# Swapping Side Chains in a Nanobody Against a Bacterial Protein

The surface covered by this nanobody was made up of several strands, an adjoining loop and a helix near the end of the target chain. It belonged to a putative inner membrane protein from bacteria, and it mixed nonpolar side chains with charged ones.

Target sequence: MTTPCFRYQWDAAKALANRRKHGVSFDVAVGVFRDPLALTIADPAHSETEERWITLGVVPETGLLVVVHTWAEWSENEIDVRMISARRASRREQRDYEGGDL

Starting nanobody sequence: QVQLQESGGGLVQPGGSLRLSCAASGFISDGDLLSWVRQAPGEGREWVSSIRYGSGKTFYAKSVKGRFTIARDNVKNTLYLLMDSLKSDDTAVYYCAKIGWYDGELHLSWGQGTQVTVSS

Computed backbone of the complex, before any changes:
């Protein structure tokens, strides 16, 4: 039985800019990684230059968030996550996340 | 708007192989990722693999790396997932998806899914 240990980090200037632009603190946004229904996918905008990921997940404080981050497995059960940006999902993104009219 | 339709699912024994196809219609940008995402009963959705439409660069989840191969044929607008060394844990509905980033917004388009069942 292995429970992953997450270590979250971020650039302080980017966190401040993100909060000013989107009204979302990275401290709240890390909650997406506790959502058992979260979906993590390769970031289509940045997958050519560094391995960035997008996680869509619900947190109690804000609802569905779109979080851009890195993902590095430090060991078998230790994961380093660097937060890059976080914002509330748009109506289109919420519809897409729910699978539209499947 | 992209329409996606999967095929090729079925019942297979452990250690077996299966090839999934996804026919895409509509516009796909060079920067888009064509992707496979799977969902087992009672579970969340798990990203499996993606390929960049323009460059052909491939990405794999650790759980499938070395066993699954993603490919595309941009002339036929078809995405493939070649699955080898299948395990019971691979049992899921497999969805084809297009993932794009336009004007700061994530766009996801989903197919209807095809069932893959790996049982002994």
């Amino acid at each position: 039985m292995t429970t992953p240990c997450f270590r979250y980090q971020w650039d302080a200037a980017k966190a401040l800019a993100n909060r000013r632009k989107h009204g979302v603190s990275f401290d709240v946004a890390v909650g997406v990684f506790r959502d058992p229904l979260a979906l993590t996918i390769a970031d289509p905008a940045h997958s050519e230059t560094e391995e960035r990921w997008i996680t869509l997940g619900v947190v109690p404080e804000t609802g569905l968030l779109v979080v851009v981050h890195t993902w590095a497995e430090w060991s078998e059960n230790e994961i380093d996550v660097r937060m890059i940006s976080a914002r509330r999902a748009s109506r289109r993104e919420q519809r897409d996340y729910e699978g539209g009219d499947l | 708007q992209v329409q996606l339709q999967e095929s090729g699912g079925g019942l297979v024994q452990p250690g077996g192989s299966l090839r999934l196809s996804c026919a895409a219609s509509g516009f796909i940008s060079d920067g888009d990722l064509l992707s496979w995402v799977r969902q087992a009963p009672g579970e969340g959705r798990e990203w499996v693999s993606s390929i960049r439409y323009g460059s052909g660069k491939t990405f794999y989840a650790k759980s499938v790396k070395g066993r699954f191969t993603i490919a595309r044929d941009n002339v036929k607008n078809t995405l493939y997932l070649l699955m080898d060394s299948l395990k019971s844990d691979d049992t899921a509905v497999y969805y084809c998806a297009k993932i794009g980033w336009y004007d700061g917004e994530l766009h996801l388009s989903w197919g209807q899914g095809t069932q893959v069942t790996v049982s002994s």

Every structure and outcome here was computed, with effects judged by comparing predicted interfaces, and none was measured. Residues were numbered sequentially along each chain, not by an antibody scheme. Each swap was made in the working design, meaning the best binder up to that point.

1. The swap L108H replaced a CDR3 leucine that lay against target Asp96 and made a backbone hydrogen bond to it. With histidine there, the binder was predicted to bind far worse, and the starting design was kept. The variant could not be placed reliably on the target. A polar ring was probably a poor substitute for leucine near the target's nonpolar Leu39, Ile41 and Leu56.

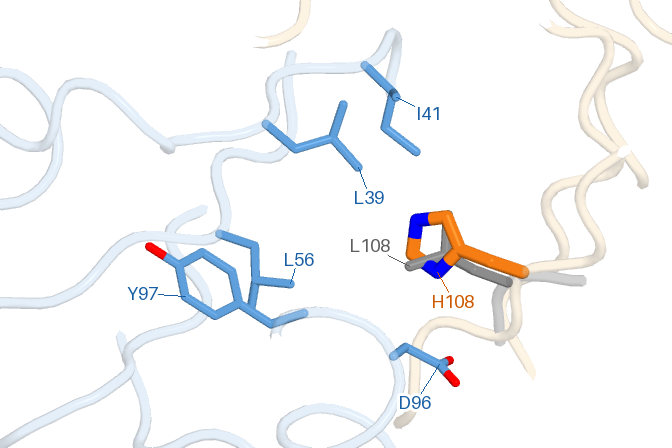
L108H, with the old side chain in gray, the new one in orange, and target Leu39, Ile41, Leu56, Asp96 and Tyr97 in blue. The close-ups each come from a single predicted structure, whose polar contacts are dashed; some don't hold up in repeat predictions, and the text doesn't count them.

2. In G104Y, tyrosine replaced a CDR3 glycine whose backbone was hydrogen-bonded to target Arg87. For this variant the predicted strength of binding shrank, so glycine stayed. No dependable pose emerged to show why, although the loop may have needed a backbone shape that glycine adopts more easily.

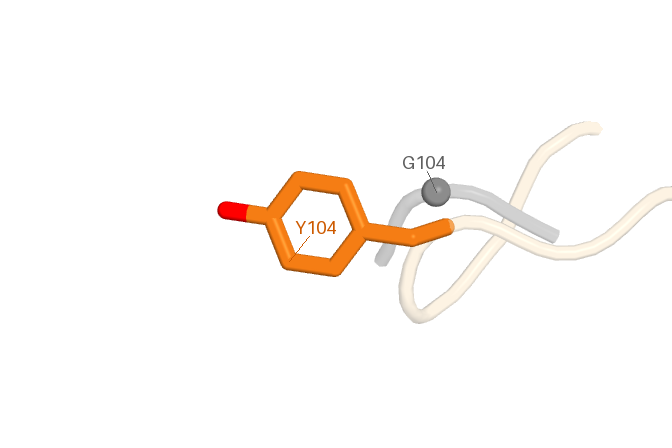
G104Y, with no target residue near enough to be drawn.

3. This design combined G31D in CDR1 with H107Y in CDR3. Binder Gly31 had grazed target Pro44, and binder His107 had rested on target Arg92. The double mutant looked like an improvement in predicted binding and became the working design. The new Asp31 held no steady contact, and the new Tyr107 only brushed target Arg87 and Glu93, but the whole binder shifted. Its Trp47 gained contact with target Ala42 as its Leu33 lost it, and its Phe59 moved from target Ser47 to Pro44. Binder Arg52 traded a hydrogen bond to the backbone of target Pro44 for a salt bridge with Asp43. The benefit may have come from this repositioning, and neither swap could be credited alone.

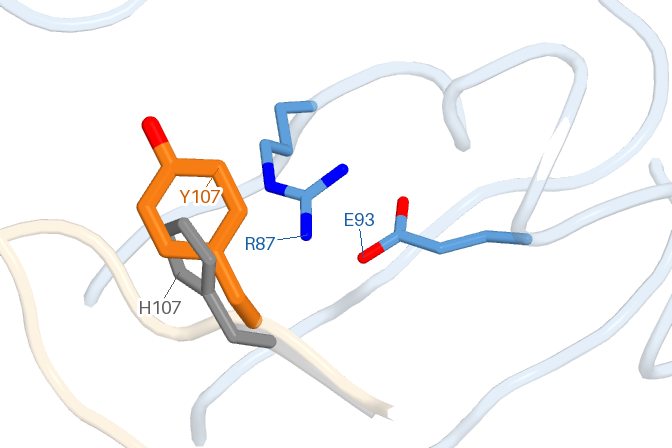
H107Y beside target Arg87 and Glu93, with the old binder laid onto the new pose.

4. The swap R52N shortened and neutralized a CDR2 arginine that formed a salt bridge with target Asp43 and touched Ala45. It was best read as neutral for predicted binding, and it was not adopted. Asparagine made no lasting contact, which suggested that the arginine's bridge gave little net benefit, as often happens when charges are exposed to water.

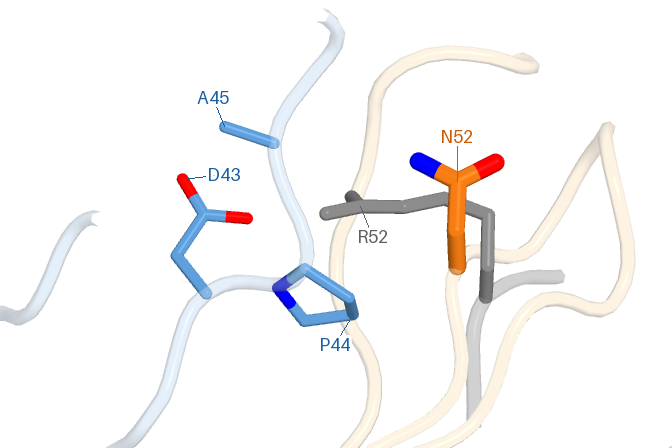
R52N beside target Asp43, Pro44 and Ala45.

5. In F59R, arginine replaced a CDR2 phenylalanine that sat against target Pro44. With this swap the binder was expected to bind better, and it became the working design. The arginine kept the proline contact, reached target Ala42 and formed a salt bridge with target Glu51. Its hydrocarbon stem apparently took over the ring's packing while its charged tip added an acidic partner.

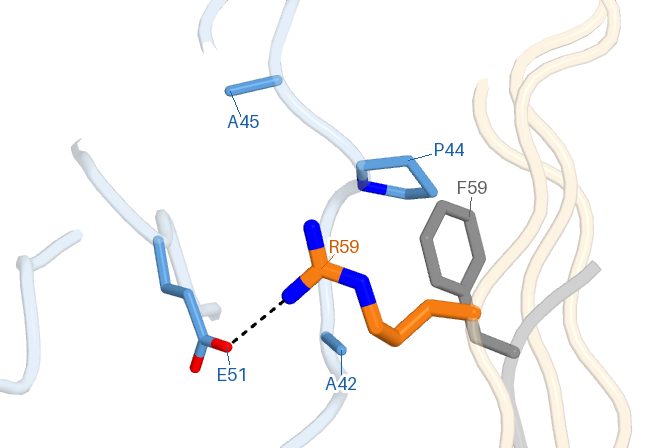
F59R among target Ala42, Pro44, Ala45 and Glu51.

6. The swap L33K put a positive charge in place of a CDR1 leucine that leaned on target Asp43. The computed strength of binding fell sharply, and leucine was retained. The variant had no trustworthy pose. Although lysine could in principle pair with the aspartate, the site also lay near target Ile41, Pro44 and Ile54, where burying a charge was probably costly.

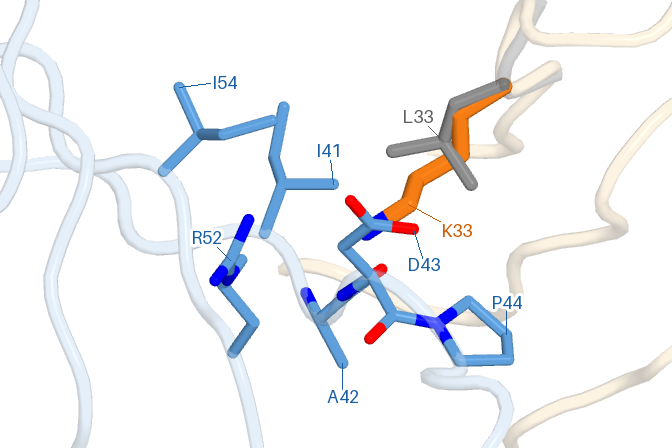
L33K laid onto the earlier design's pose, near target Ile41, Ala42, Asp43, Pro44, Arg52 and Ile54.

7. In K57Q, glutamine replaced a CDR2 lysine that touched target Pro44. The mutant looked like a wash in the prediction, and the working design stood. Glutamine kept that contact, lay against target His46 and hydrogen-bonded to the backbone of Ala45 and His46. Elsewhere, binder Tyr95 gained packing and a hydrogen bond with target Gly100. The added bonds may simply have replaced equally good ones to water.

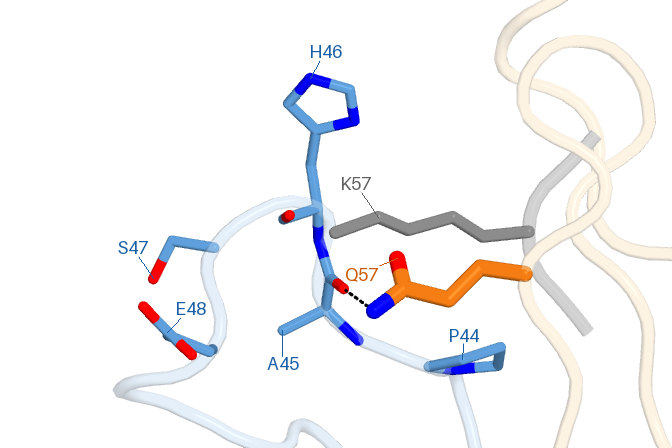
K57Q alongside target Pro44, Ala45, His46, Ser47 and Glu48.

8. This design paired S50I with R52Y, both in CDR2. Binder Ser50 had hydrogen-bonded to the backbone of target Ala42, and binder Arg52 had paired with target Asp43. Together the swaps amounted to a large downgrade in predicted binding and were dropped. No convincing pose was found. Isoleucine lacks serine's hydroxyl, and two bulky groups may have crowded the target surface. The earlier tolerance of R52N cast some suspicion on S50I, but neither swap was tested alone.

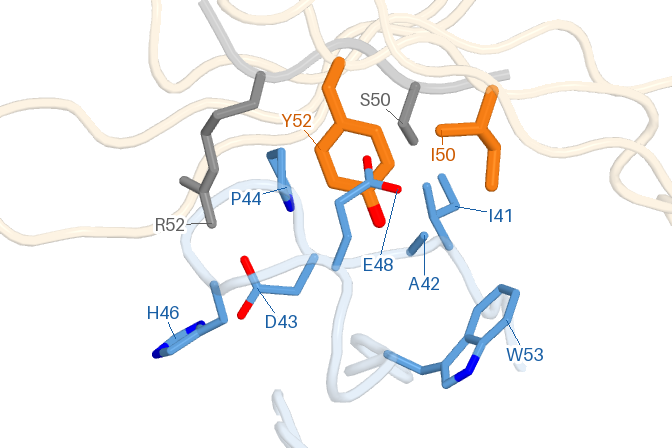
S50I and R52Y near target Ile41, Ala42, Asp43, Pro44 and Trp53.

9. The swap K57R kept the charge of the binder lysine next to target Pro44 but spread it over a broader group. The binder was predicted to bind about equally well, so lysine remained. Arginine still met the proline and added a hydrogen bond to the backbone of target Ala45 and a salt bridge with Glu48. As with glutamine, extra polar contacts along this loop seemed to be worth little.

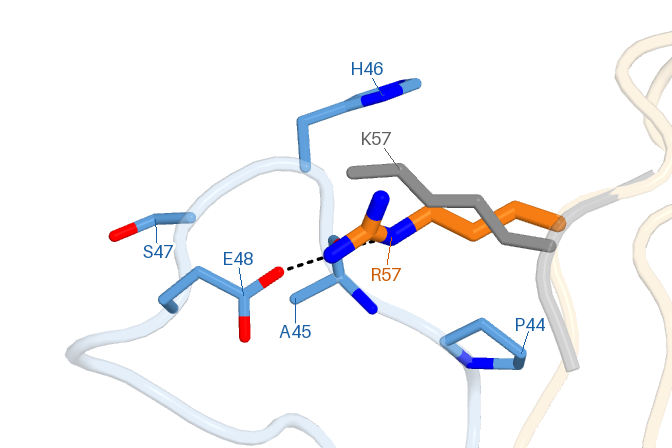
K57R alongside the target loop from Pro44 to Glu48.

10. In L106Q, a polar amide replaced a CDR3 leucine whose backbone was hydrogen-bonded to target Arg87. The modelled strength of binding declined, and the swap was rejected. The backbone bond survived, and binder Arg45 and Arg52 gained contacts with target Tyr97 and Ala45, respectively. However, binder Val37 and Ile99 both lost target Ile41, and binder Glu105 lost its salt bridge with target Lys21. A polar group near target Val66 and Val68 may have disturbed the seating of CDR3.

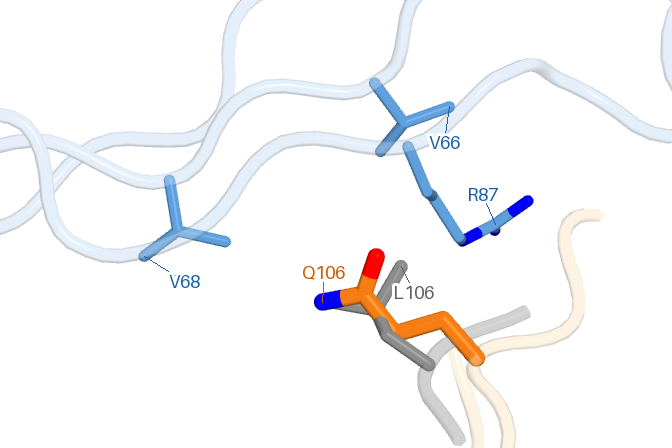
L106Q near target Val66, Val68 and Arg87.

11. The swap I99L moved the branch point of a CDR3 side chain nestled against target Ile41 and Ile54. The mutant looked like a step backward in predicted binding, and isoleucine stayed. Leucine reached only Ile54, and binder Val37 also lost its hold on target Ile41. Because the two isomers are similarly nonpolar, shape was the likely cause.

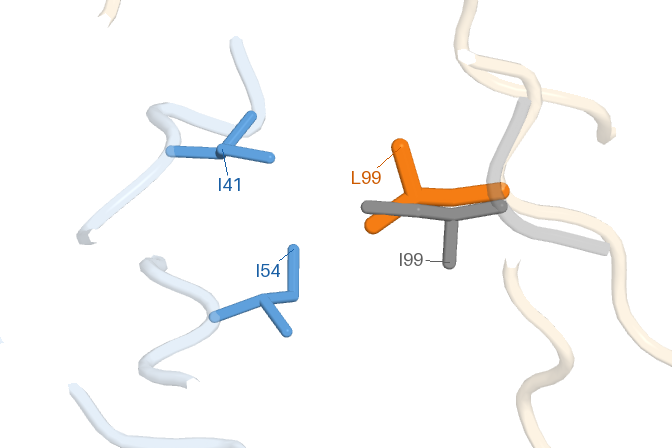
I99L beside target Ile41 and Ile54.

12. In Y107D, aspartate replaced the CDR3 tyrosine that lightly touched target Arg87 and Glu93. This counted as a neutral swap for computed binding and was not carried forward. The aspartate lay close to the like charge of target Glu93, while binder Leu106 gained contact with target Val66. These effects may have cancelled, or the side chain may have mattered little.

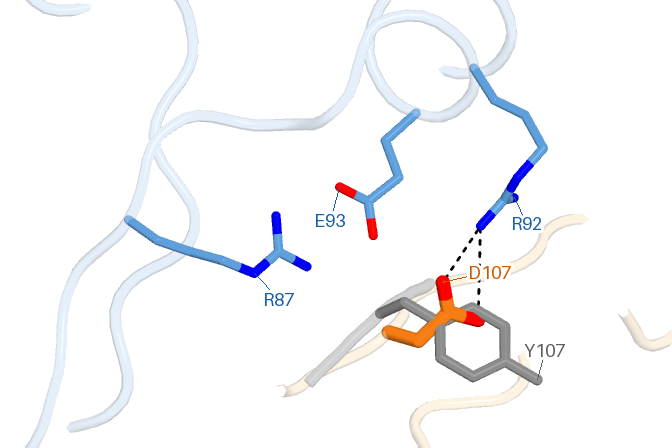
Y107D near target Arg87, Arg92 and Glu93.

13. The swap L108Y enlarged binder Leu108, which now lay against target Leu56, Val66 and Glu93 and made a backbone hydrogen bond to Glu93. With tyrosine there, the binder was expected to bind far worse, so leucine was kept. The variant's position on the target was uncertain. The rigid ring and its hydroxyl probably did not fit the space that leucine had filled.

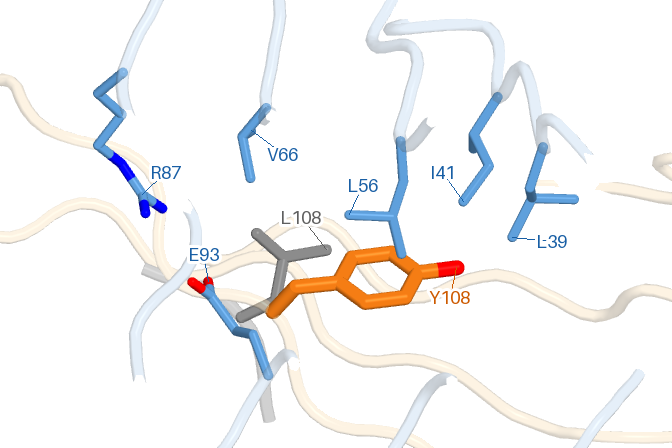
L108Y among target Leu39, Ile41, Leu56, Val66, Arg87 and Glu93.

14. In L108M, an unbranched side chain replaced the same leucine against target Leu56, Val66 and Glu93. The predicted strength of binding persisted, and the working design was unchanged. Methionine lost Val66 but kept the other contacts, including the backbone hydrogen bond. A flexible, nonpolar residue of similar size appeared to be enough.

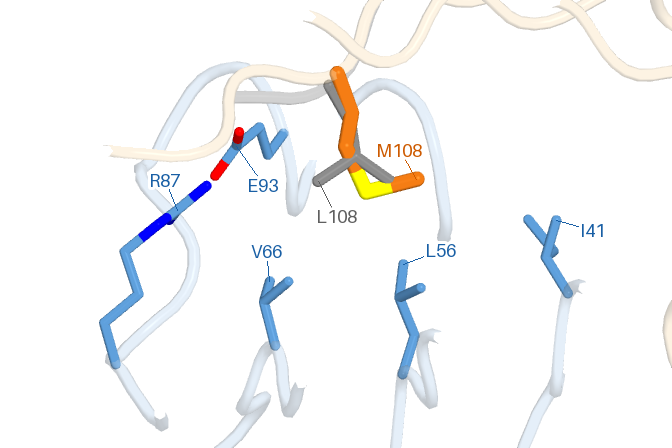
L108M among target Ile41, Leu56, Val66, Arg87 and Glu93.

15. The swap L108K placed a flexible, positive side chain where the binder's leucine met target Leu56, Val66 and Glu93. The mutant looked like a long step backward in predicted binding and was discarded. It gave no reliable pose. Since methionine had been tolerated, the likely problem was a charge against nonpolar residues, despite the nearby glutamate.

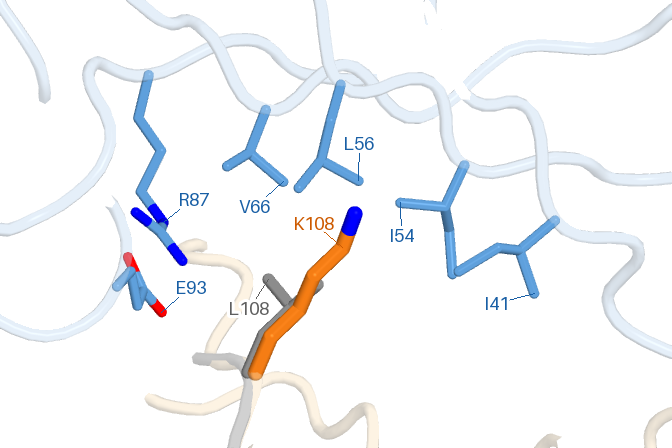
L108K laid onto the earlier design's pose, near target Ile41, Ile54, Leu56, Val66, Arg87 and Glu93.

16. In R59W, tryptophan replaced the binder arginine that lay along target Ala42 and Pro44 and paired with Glu51. The swap amounted to a severe downgrade in modelled binding, and arginine remained. The new contacts could not be assigned with confidence. Tryptophan could not form the salt bridge, and because phenylalanine had been accommodated earlier, the larger ring may also have crowded the site.

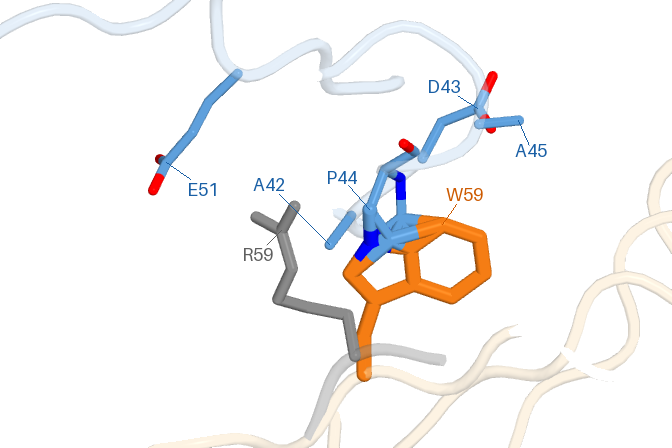
R59W near target Ala42, Asp43, Pro44, Ala45 and Glu51.

17. The swap E105Y replaced a CDR3 glutamate that formed a salt bridge with target Lys21. With this change the binder was predicted to bind far worse, so glutamate was retained. No clear pose was obtained. The charge pair may have anchored CDR3, although the bulk of tyrosine could also have been responsible.

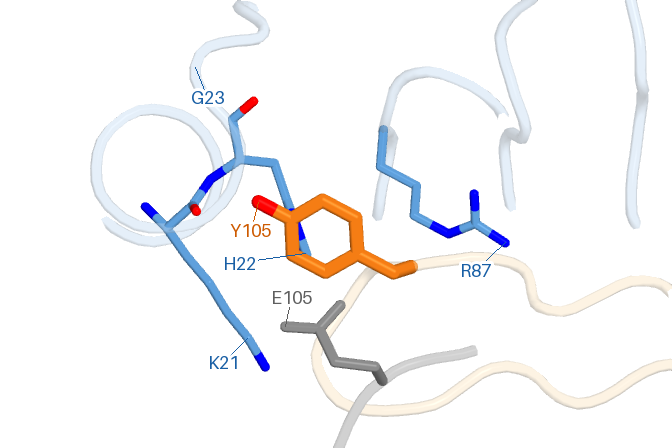
E105Y laid onto the earlier design's pose, near target Lys21, His22, Gly23 and Arg87.

18. In R52K, lysine replaced the CDR2 arginine paired with target Asp43. For this variant the predicted strength of binding grew, and it became the working design. Lysine kept the salt bridge and also rested against target Ala45. Its slimmer tip may have fitted the loop more easily. The contacts did not fully explain the gain, since arginine had made both in an earlier design and had done no better than asparagine.

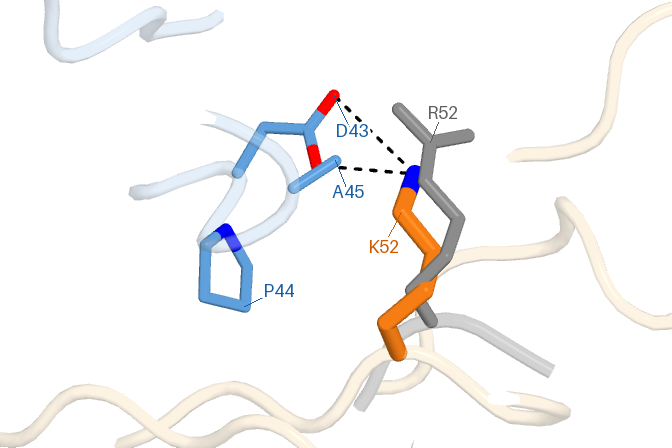
R52K beside target Asp43, Pro44 and Ala45.

The best design overall carried G31D, R52K, F59R and H107Y. It was predicted to bind far better than the starting nanobody, with moderate confidence in the modelled interface.

Final nanobody sequence: QVQLQESGGGLVQPGGSLRLSCAASGFISDDDLLSWVRQAPGEGREWVSSIKYGSGKTRYAKSVKGRFTIARDNVKNTLYLLMDSLKSDDTAVYYCAKIGWYDGELYLSWGQGTQVTVSS

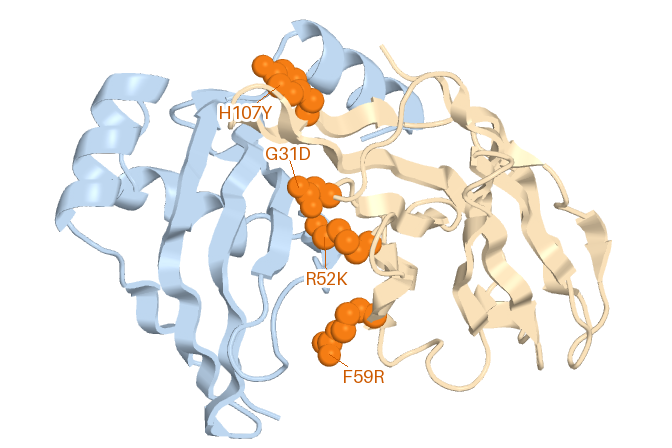
The whole final complex, with the target in pale blue, the binder in pale orange and the side chains changed from the start as orange spheres.

Against this target, the predictions favored closely fitted nonpolar side chains over the strand residues Leu39, Ile41, Ile54 and Leu56. In the binder, that meant isoleucine at 99, leucine at 106, and leucine or methionine at 108, with the backbones of the last two bonded to target Arg87 and Glu93. The binder's framework residues Val37, Arg45, Trp47 and Trp110 also covered this patch, although they were never varied.

Around that center, the predictions favored binder Lys52 opposite target Asp43, binder Arg59 opposite target Glu51 and binder Glu105 opposite target Lys21. They also supported keeping the binder's Leu33, Gly104 and, less certainly, Ser50. Binder positions 57 and 107 tolerated the single swaps tried, without predicted gain. The changes they disfavored in the binder were lysine at 33 or 108, glutamine at 106, altered branching at 99, tryptophan at 59, and rings at 104, 105 or 108.